# Fitting a helical minibinder to an acetyltransferase

How do you grip a protein surface where greasy side chains lie among charged loops? Covering hydrocarbon releases water, but covering a charge costs energy unless a partner replaces that water. That was the problem posed by this site on an acetyltransferase, a ribosomal protein N-acetylase. The structures and binding effects here were all inferred by computation, and none was observed.

The target sequence: MKIHIVTDRLLMRDMMDEDAQGMFAMDSDAEVHKFLGNKPIATLQEAQKIIASIKQQYIDNGIGRWAVVEKESGDFIGWSGFRLITDVVNERTQYYDLGYRFLKKYWGKGYASETAFASLNHGFKELDFKEIVGIADVAHTASNTILKKVGLIKRNEFIYDGTLHNFYSLSKEEWRENLNK

The starting binder, 74 residues long: MGKRRRELEEGLTPEERRFHRKVYAELDKIFAELYQLMVEAGLDPKENFRKLSKSFRKASDELMDFLMKLYKKR

Predicted structure:
């Protein structure tokens, strides 16, 4: 188990098998899946498979989403960070996708923004990424707001998983320019 | 950076703010190391993590106050 990022309120670490209950609570919630095709999971076994898949991404790609732990409570509160996209999406492939997902009870606390800012800094500075991508359903106001707030730039719209999505990206050079502002 | 840390920077000069940010960045790294040591020692039940987090924040803020006083005197 490795710790990747620490912020004022949060710790971001490798996903662990013990996270299965929290993953299940999160991904079985229909409100969490509202903009993800409305396909919440129904069983703990499905959550265990998600965790196993993310752990396999660490092995295969050297990167994958990280579990987020709230310092105040010690709770698993969701996941955040990067996934390497190897399929073709929006005519792009082989890029790092910034994403996050939190249990509903932790929404509205600024945690998505806190982890997204920390992840951008870590990805460009420590992992030497050249570009970071984010996508969001055009109707998902909160996700679009966060991607813009952390500095990603809307490049186009495209159909993804049956609905219209915004494609955002930020290059390392553009990120450096933002640091000077 | 979150609301709490921005509020702690109020009234600091740009040079003081840079130092302040560097110190907290190092303290965040130390927290990660202590957490890792607790896990390796089998000491990471949820309650022990909460206690570590609370104690570390208090100690970090006290250390920061001390360091800022020294930094401003130079």
């Amino acid at each position: 188990m490795k710790i990747h990022i620490v912020t004022d309120r949060l710790l971001m670490r490798d996903m662990m098998d013990e996270d299965a209950q929290g993953m299940f609570a999160m991904d079985s919630d229909a409100e969490v899946h509202k903009f993800l095709g409305n396909k919440p999971i129904a069983t703990l076994q499905e959550a265990q498979k998600i965790i196993a898949s993310i752990k396999q991404q660490y092995i295969d790609n050297g990167i994958g989403r990280w579990a987020v732990v709230e310092k105040e409570s010690g709770d698993f509160i969701g996941w955040s960070g990067f996934r390497l996209i190897t399929d073709v999406v929006n005519e792009r492939t082989q890029y790092y996708d910034l994403g996050y997902r939190f249990l509903k009870k932790y929404w509205g606390k600024g945690y998505a923004s806190e982890t997204a800012f920390a992840s951008l800094n870590h990805g460009f500075k420590e992992l030497d990424f050249k570009e970071i991508v984010g996508i969001a359903d055009v109707a998902h106001t909160a996700s679009n707001t966060i991607l813009k707030k952390v500095g990603l730039i809307k490049r186009n719209e495209f159909i993804y998983d049956g609905t219209l999505h915004n494609f955002y990206s930020l290059s390392k050079e553009e990120w450096r320019e933002n640091l000077n502002k | 950076m979150g609301k709490r840390r921005r509020e702690l920077e109020e009234g600091l000069t740009p040079e003081e703010r840079r130092f302040h940010r560097k110190v907290y960045a190092e303290l965040d790294k130390i927290f990660a190391e202590l957490y890792q040591l607790m896990v390796e020692a089998g000491l990471d039940p949820k309650e022990n993590f909460r206690k570590l987090s609370k104690s570390f924040r208090k100690a970090s803020d006290e250390l920061m106050d001390f360091l800022m006083k020294l930094y401003k005197k130079r």

The binder's second and third helices lay across the target's Met1, Ile3, Val6, Leu11 and Val69 and reached its loop from Lys71 to Asp75. Arginines from the first and third helices met the target's Asp8. A script made each variant from the best design so far, which we will call the template. Changes always refer to the binder.

## The hydrophobic patch and the Asp8 loop

We begin with F49Q, which scored above the starting design. Phe49, on the binder's third helix, had rested against the target's Leu11, Val69, Lys71 and Gly74. Glutamine lost Leu11 and only brushed the others, so the contacts did not explain the gain. This variant became the template.

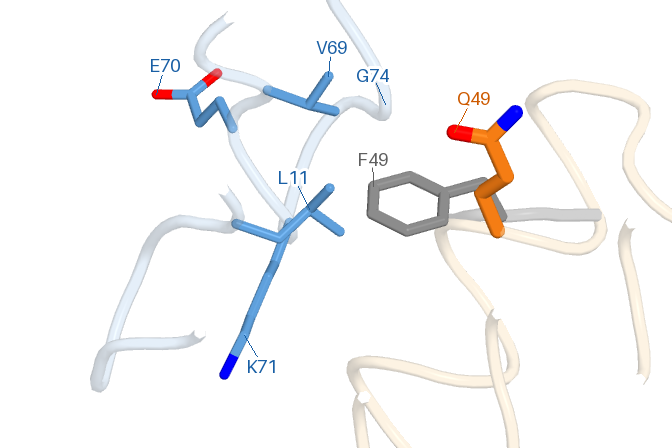
F49Q beside the target's Leu11, Val69, Lys71 and Gly74, with the old side chain gray, the new one orange and target residues blue. These views use one predicted model apiece and draw its polar contacts as dashes; a bond that most other predictions lack is treated as absent in the text.

R4Y+Y35L was expected to be a much weaker binder. In the first helix, tyrosine could not replace Arg4's salt bridge to the target's Asp8. In the second, leucine kept the target's Ile3 but lost Leu11, which Tyr35 had reached. The binder's Lys46 also let go of the target's Gly74 and Asp75, although Gln49 gained contacts. Any of these losses could have mattered.

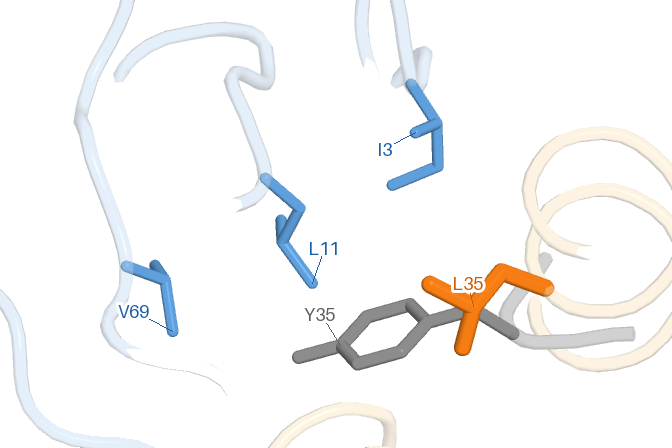
Y35L with the target's Ile3, Leu11 and Val69.

For R5L, the predicted effect was negative. Leucine still lay against the target's Asp8, but the binder's Arg5 had also formed a salt bridge there. Touching a carboxylate was apparently a poor substitute for pairing with its charge.

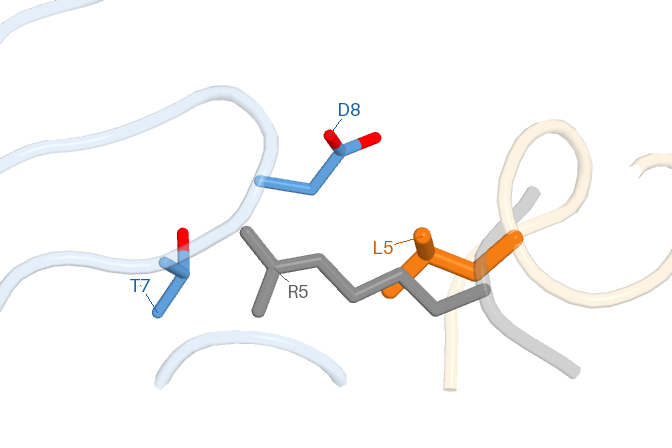
R5L near the target's Thr7 and Asp8.

R4E+Y35F scored below the template. Reversing the charge at binder position 4 traded a salt bridge with the target's Asp8 for one with its Arg9. Phe35 kept the target's Ile3 and Leu11 and added Met1. This variant alone could not tell us which change was responsible.

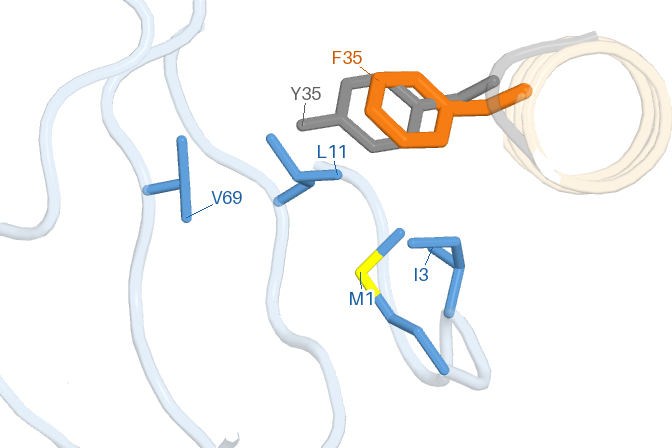
Y35F, from R4E+Y35F, with the target's Met1, Ile3, Leu11 and Val69.

## The second helix and positions away from the target

D28P was far less likely to bind, by the model. The binder's Asp28 had sat against the target's Val6, and with proline the complex could not be placed reliably. Proline lacks the backbone NH that a helix uses for hydrogen bonding, so it may have distorted the second helix.

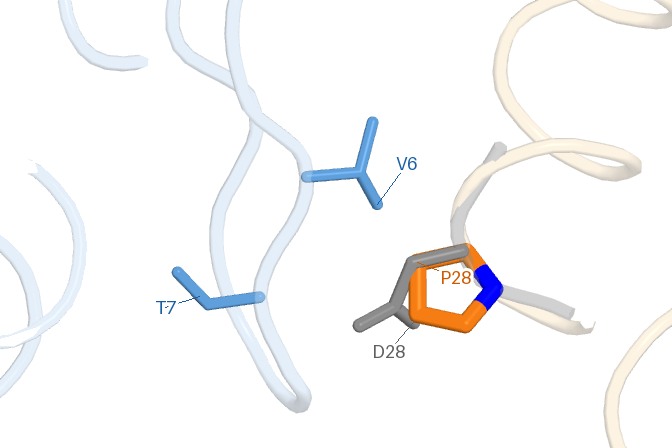
D28P near the target's Val6 and Thr7.

The predicted effect of L8K+L70E was strongly negative. Neither binder position held a lasting contact with the target, before or after. Perhaps these leucines, in the first and third helices, helped hold the binder together, a job that charged side chains do poorly.

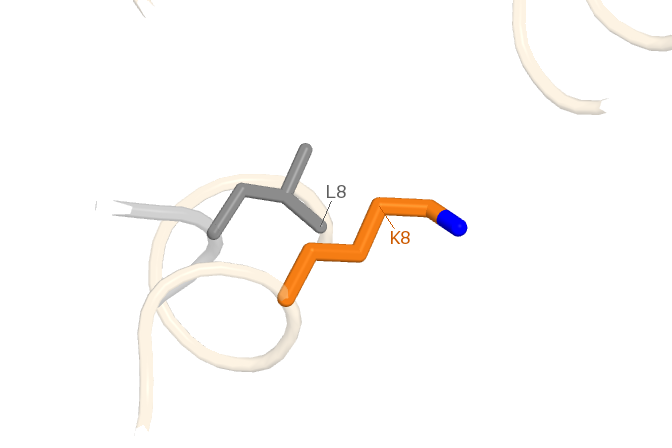
L8K, with no target residue close enough to be drawn.

Y35F on its own scored about level with the template, which was kept. The ring still covered the target's Ile3 and Leu11, so the hydroxyl seemed dispensable. Elsewhere, the binder's Lys29 came near the like charge of the target's Lys125. Think back to R4E+Y35F: this result pointed to R4E as the likelier source of that loss.

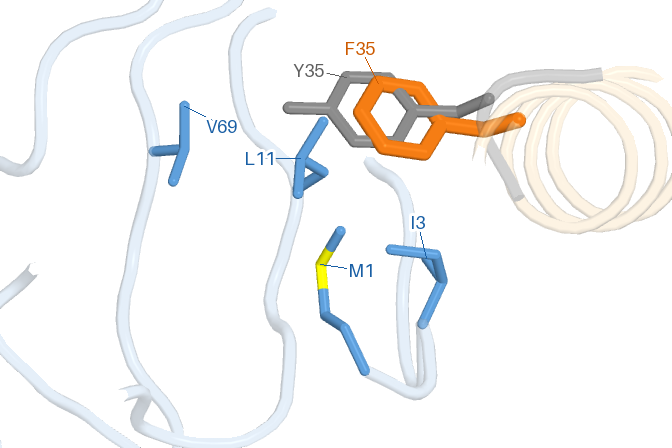
Y35F alone, with the target's Met1, Ile3, Leu11 and Val69.

## The polar rim

R50T+R57L, both in the third helix, scored far below the template. Arg50 had leaned on the target's Glu72 and Ser73, whereas threonine hydrogen-bonded to the Ser73 backbone. The binder's Arg57 had held the target's Asp8 through a salt bridge and a backbone hydrogen bond, and leucine made neither. That was a plausible cause, though the changes were not separated.

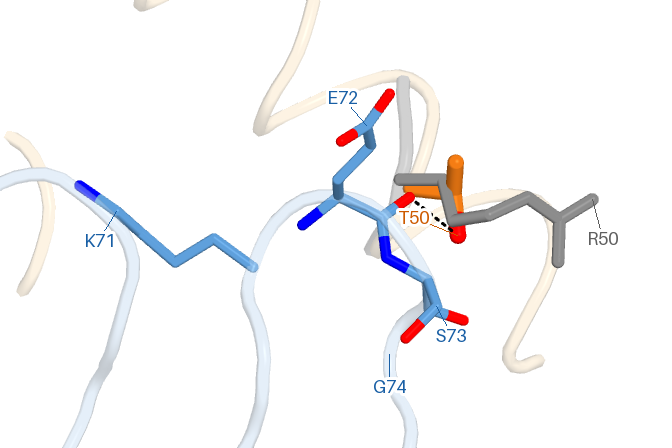
R50T beside the target's Lys71, Glu72, Ser73 and Gly74.

Q36F+R57K was expected to be a weaker binder. Gln36, in the second helix, had hydrogen-bonded to the backbone of the target's Met1, while phenylalanine merely grazed Met1 and Ile3. Notice that Lys57 kept the positive charge yet lost the target's Asp8. Arginine's reach and its broad, hydrogen-bonding tip may have been needed there.

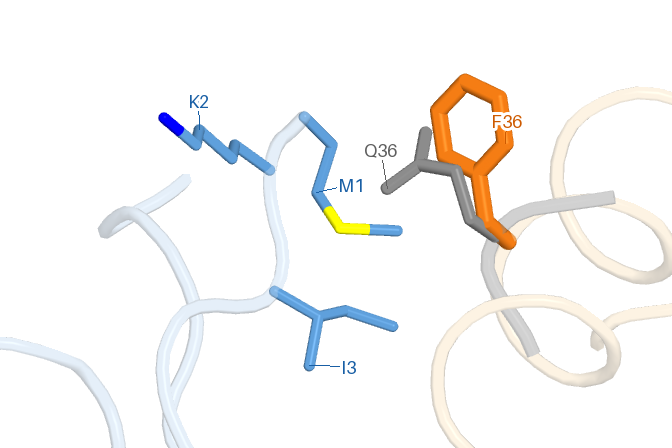
Q36F beside the target's Met1, Lys2 and Ile3.

With K46I, the model judged binding far less likely. Lys46, in the binder's third helix, had lain against the target's Gly74 and formed a salt bridge with Asp75. With isoleucine, no dependable arrangement of the complex emerged. A short, branched hydrocarbon presumably could not stand in for a long, charged side chain at this acidic edge.

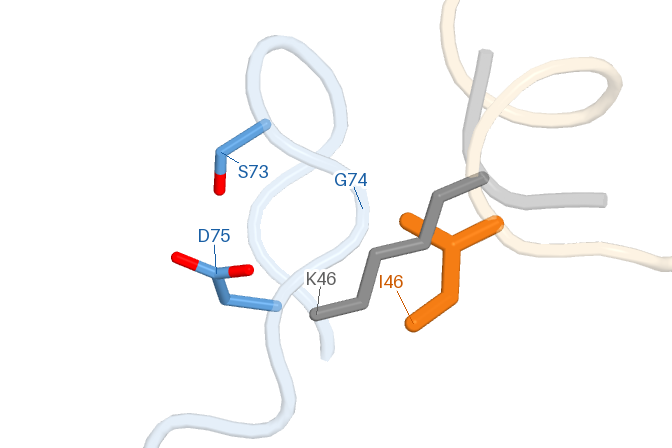
K46I near the target's Ser73, Gly74 and Asp75.

D28G+S53P had a large negative predicted effect. The binder's Asp28 had touched the target's Val6, and its Ser53 had nestled against the target's Lys71, hydrogen-bonding to the backbone. The variant's position on the target was uncertain. Glycine loosens helices and proline kinks them, so either could have disturbed the binding face.

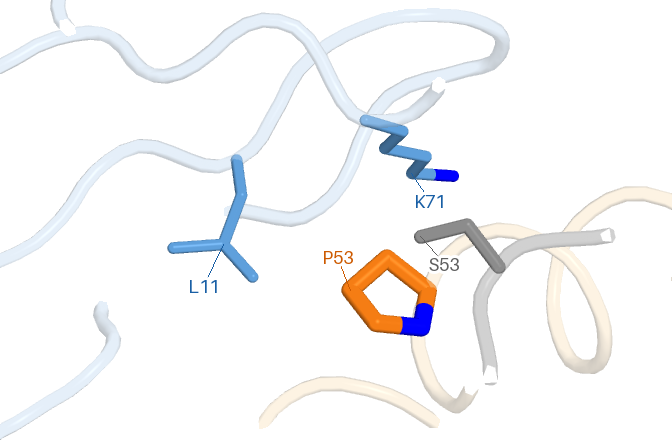
S53P with the target's Leu11 and Lys71.

F31Y+R50K scored below the template. Tyr31, in the second helix, met the target's Val6 and Lys71 as phenylalanine had, while Lys50 kept the target's Glu72 but lost Ser73. The binder's Lys46 also slipped off Gly74. New contacts from the binder's Asp28 to Thr7, and from its Lys29 to Glu126, evidently did not compensate. Burying a hydroxyl may have carried a cost too.

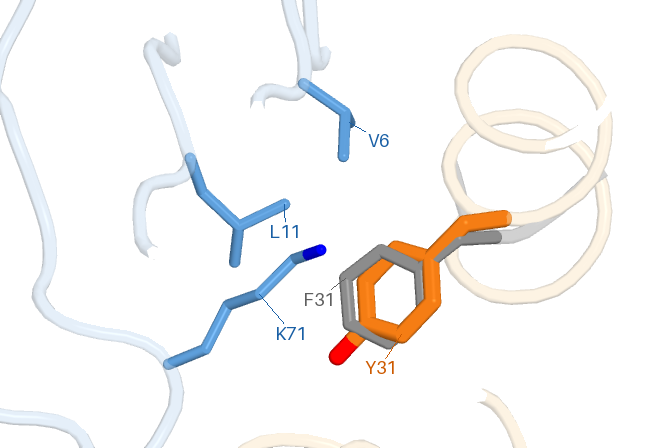
F31Y with the target's Val6, Leu11 and Lys71.

## The amino terminus and the central contacts

G2S+R50I was expected to be a stronger binder. Gly2, in the binder's opening loop, had only skimmed the target's Glu114. Serine settled against the target's Asp8 and Arg9 and hydrogen-bonded to Asp8, a natural job for a small hydroxyl. Ile50 stayed on the target's Ser73 but left Glu72. The credit could not be divided, and both changes entered the template.

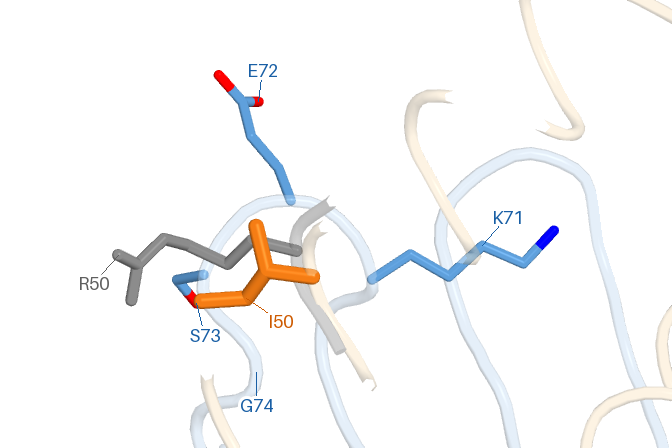
R50I beside the target's Lys71, Glu72, Ser73 and Gly74.

S2G+Q49Y scored far below this new template, and the model could not settle on a bound structure. Glycine removed the hydroxyl that had bonded to the target's Asp8. Tyrosine put a bulky, polar-tipped ring where the binder's Gln49 had just brushed the target's Gly74. Earlier templates had managed with Gly2, which cast some suspicion on the tyrosine.

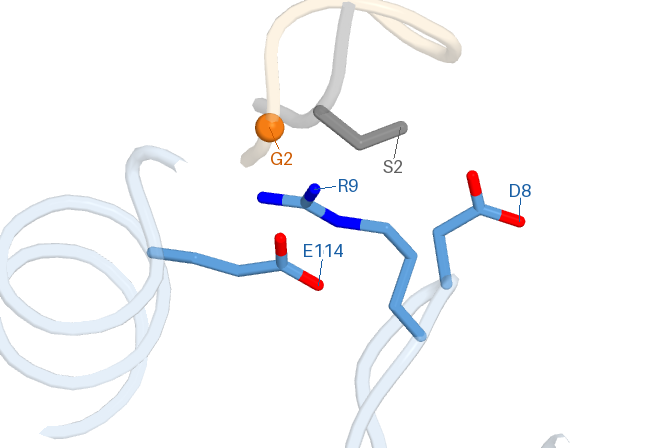
S2G near the target's Asp8, Arg9 and Glu114.

L8A+R57S was less likely to bind, by the model. Binder position 8 again stayed clear of the target, though alanine may have thinned the binder's own core. Serine, much shorter than Arg57, lost the salt bridge and backbone hydrogen bond to the target's Asp8.

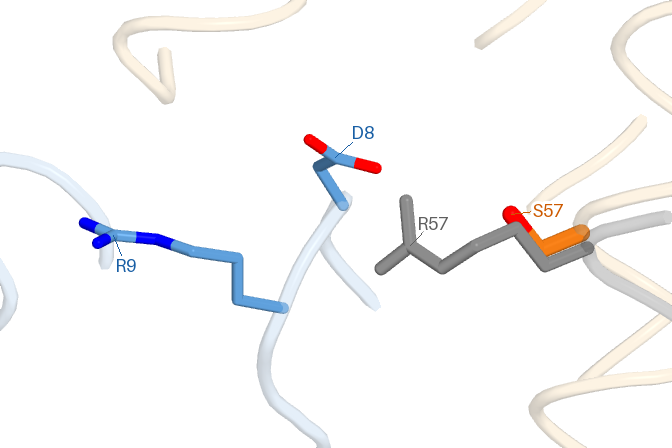
R57S near the target's Asp8 and Arg9.

For I50R+S55E, the predicted effect was sharply negative. Arg50 regained the target's Glu72 while keeping Ser73, and position 55, also in the third helix, had no stable target contact with either side chain. The contacts left this unexplained. Losing isoleucine may have mattered, or glutamate may have unsettled the binder itself.

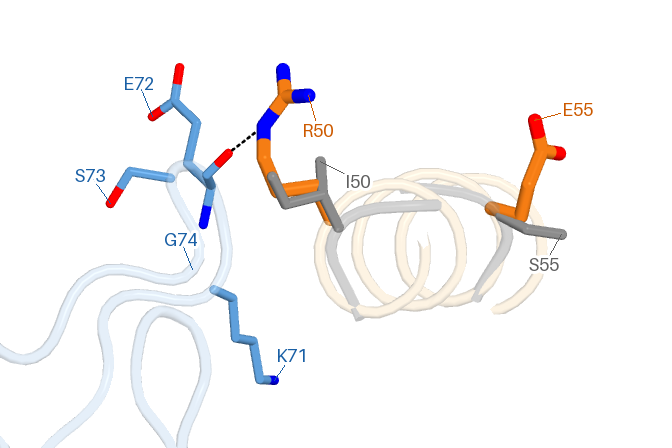
I50R+S55E, with the target's Lys71, Glu72, Ser73 and Gly74.

K3P+Q49F scored above the template. Phe49 recovered its fit against the target's Leu11, Val69, Lys71 and Gly74, where glutamine had only brushed Gly74. Pro3 lightly touched the target's Arg9, whereas Lys3 had held no contact, and proline is often tolerated at the start of a helix. The binder's Arg6 also came near a like charge, the target's Lys149. Since removing Phe49 had been favorable earlier, either the proline supplied the gain or the ring's value depended on its surroundings. Both changes were carried forward.

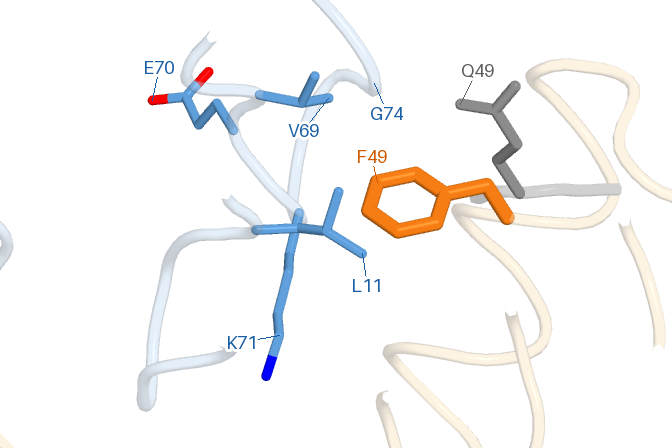
Q49F with the target's Leu11, Val69, Lys71 and Gly74.

D28Q was expected to be a much weaker binder. Like the binder's Asp28, glutamine touched the target's Val6 and Thr7, and it added a hydrogen bond to Lys71. Elsewhere, the binder's Tyr24 gained a bond to the target's Asp8 backbone, while its Ala32 lost Val6. The contacts hardly explained so large a drop. Aspartate's charge or short side chain may have mattered, since proline and glycine lacked that carboxylate too.

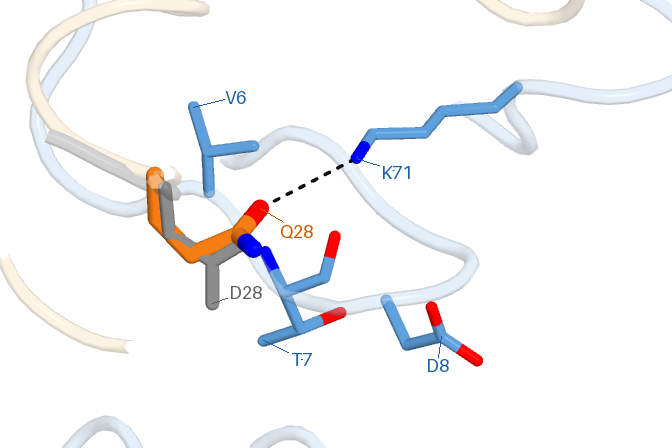
D28Q with the target's Val6, Thr7, Asp8 and Lys71.

## What this target wants

The best design was the K3P+Q49F variant, which differed from the start by G2S+K3P+R50I. It scored far above the starting binder, and its interface was predicted with confidence.

Its sequence: MSPRRRELEEGLTPEERRFHRKVYAELDKIFAELYQLMVEAGLDPKENFIKLSKSFRKASDELMDFLMKLYKKR

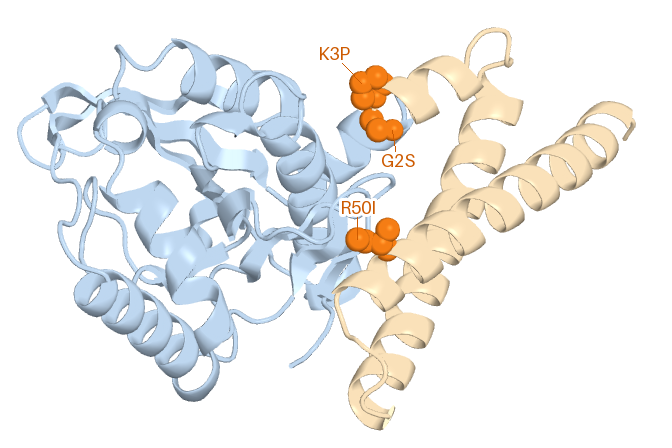
The final complex, with the target pale blue, the binder pale orange and side chains that differ from the start as orange spheres.

So what did the predictions favor? Around the target's Asp8, they favored positive charges and hydrogen-bond donors: the binder's Arg4, Arg5 and Arg57, joined by Ser2. Across the site, they favored Lys46 opposite the target's Asp75. Every variant that replaced one of those basic residues scored lower, although only Arg5 and Lys46 were changed alone.

Over the target's Ile3, Val6 and Leu11, the best design kept aromatic rings at binder positions 31 and 35, with tyrosine or phenylalanine serving equally at 35. It also kept Gln36 and Ser53, polar side chains beside the target's backbone. Position 49 was ambiguous between phenylalanine and glutamine, and Ser2, Pro3 and Ile50 were favored only as parts of paired changes.

The predictions argued against replacing the binder's Asp28, trading salt bridges for hydrocarbon, and putting proline or glycine within the contacting helices. They also counseled caution with charges at positions that never touched the target, such as the binder's Leu8, Ser55 and Leu70, where the fold itself may have been at stake.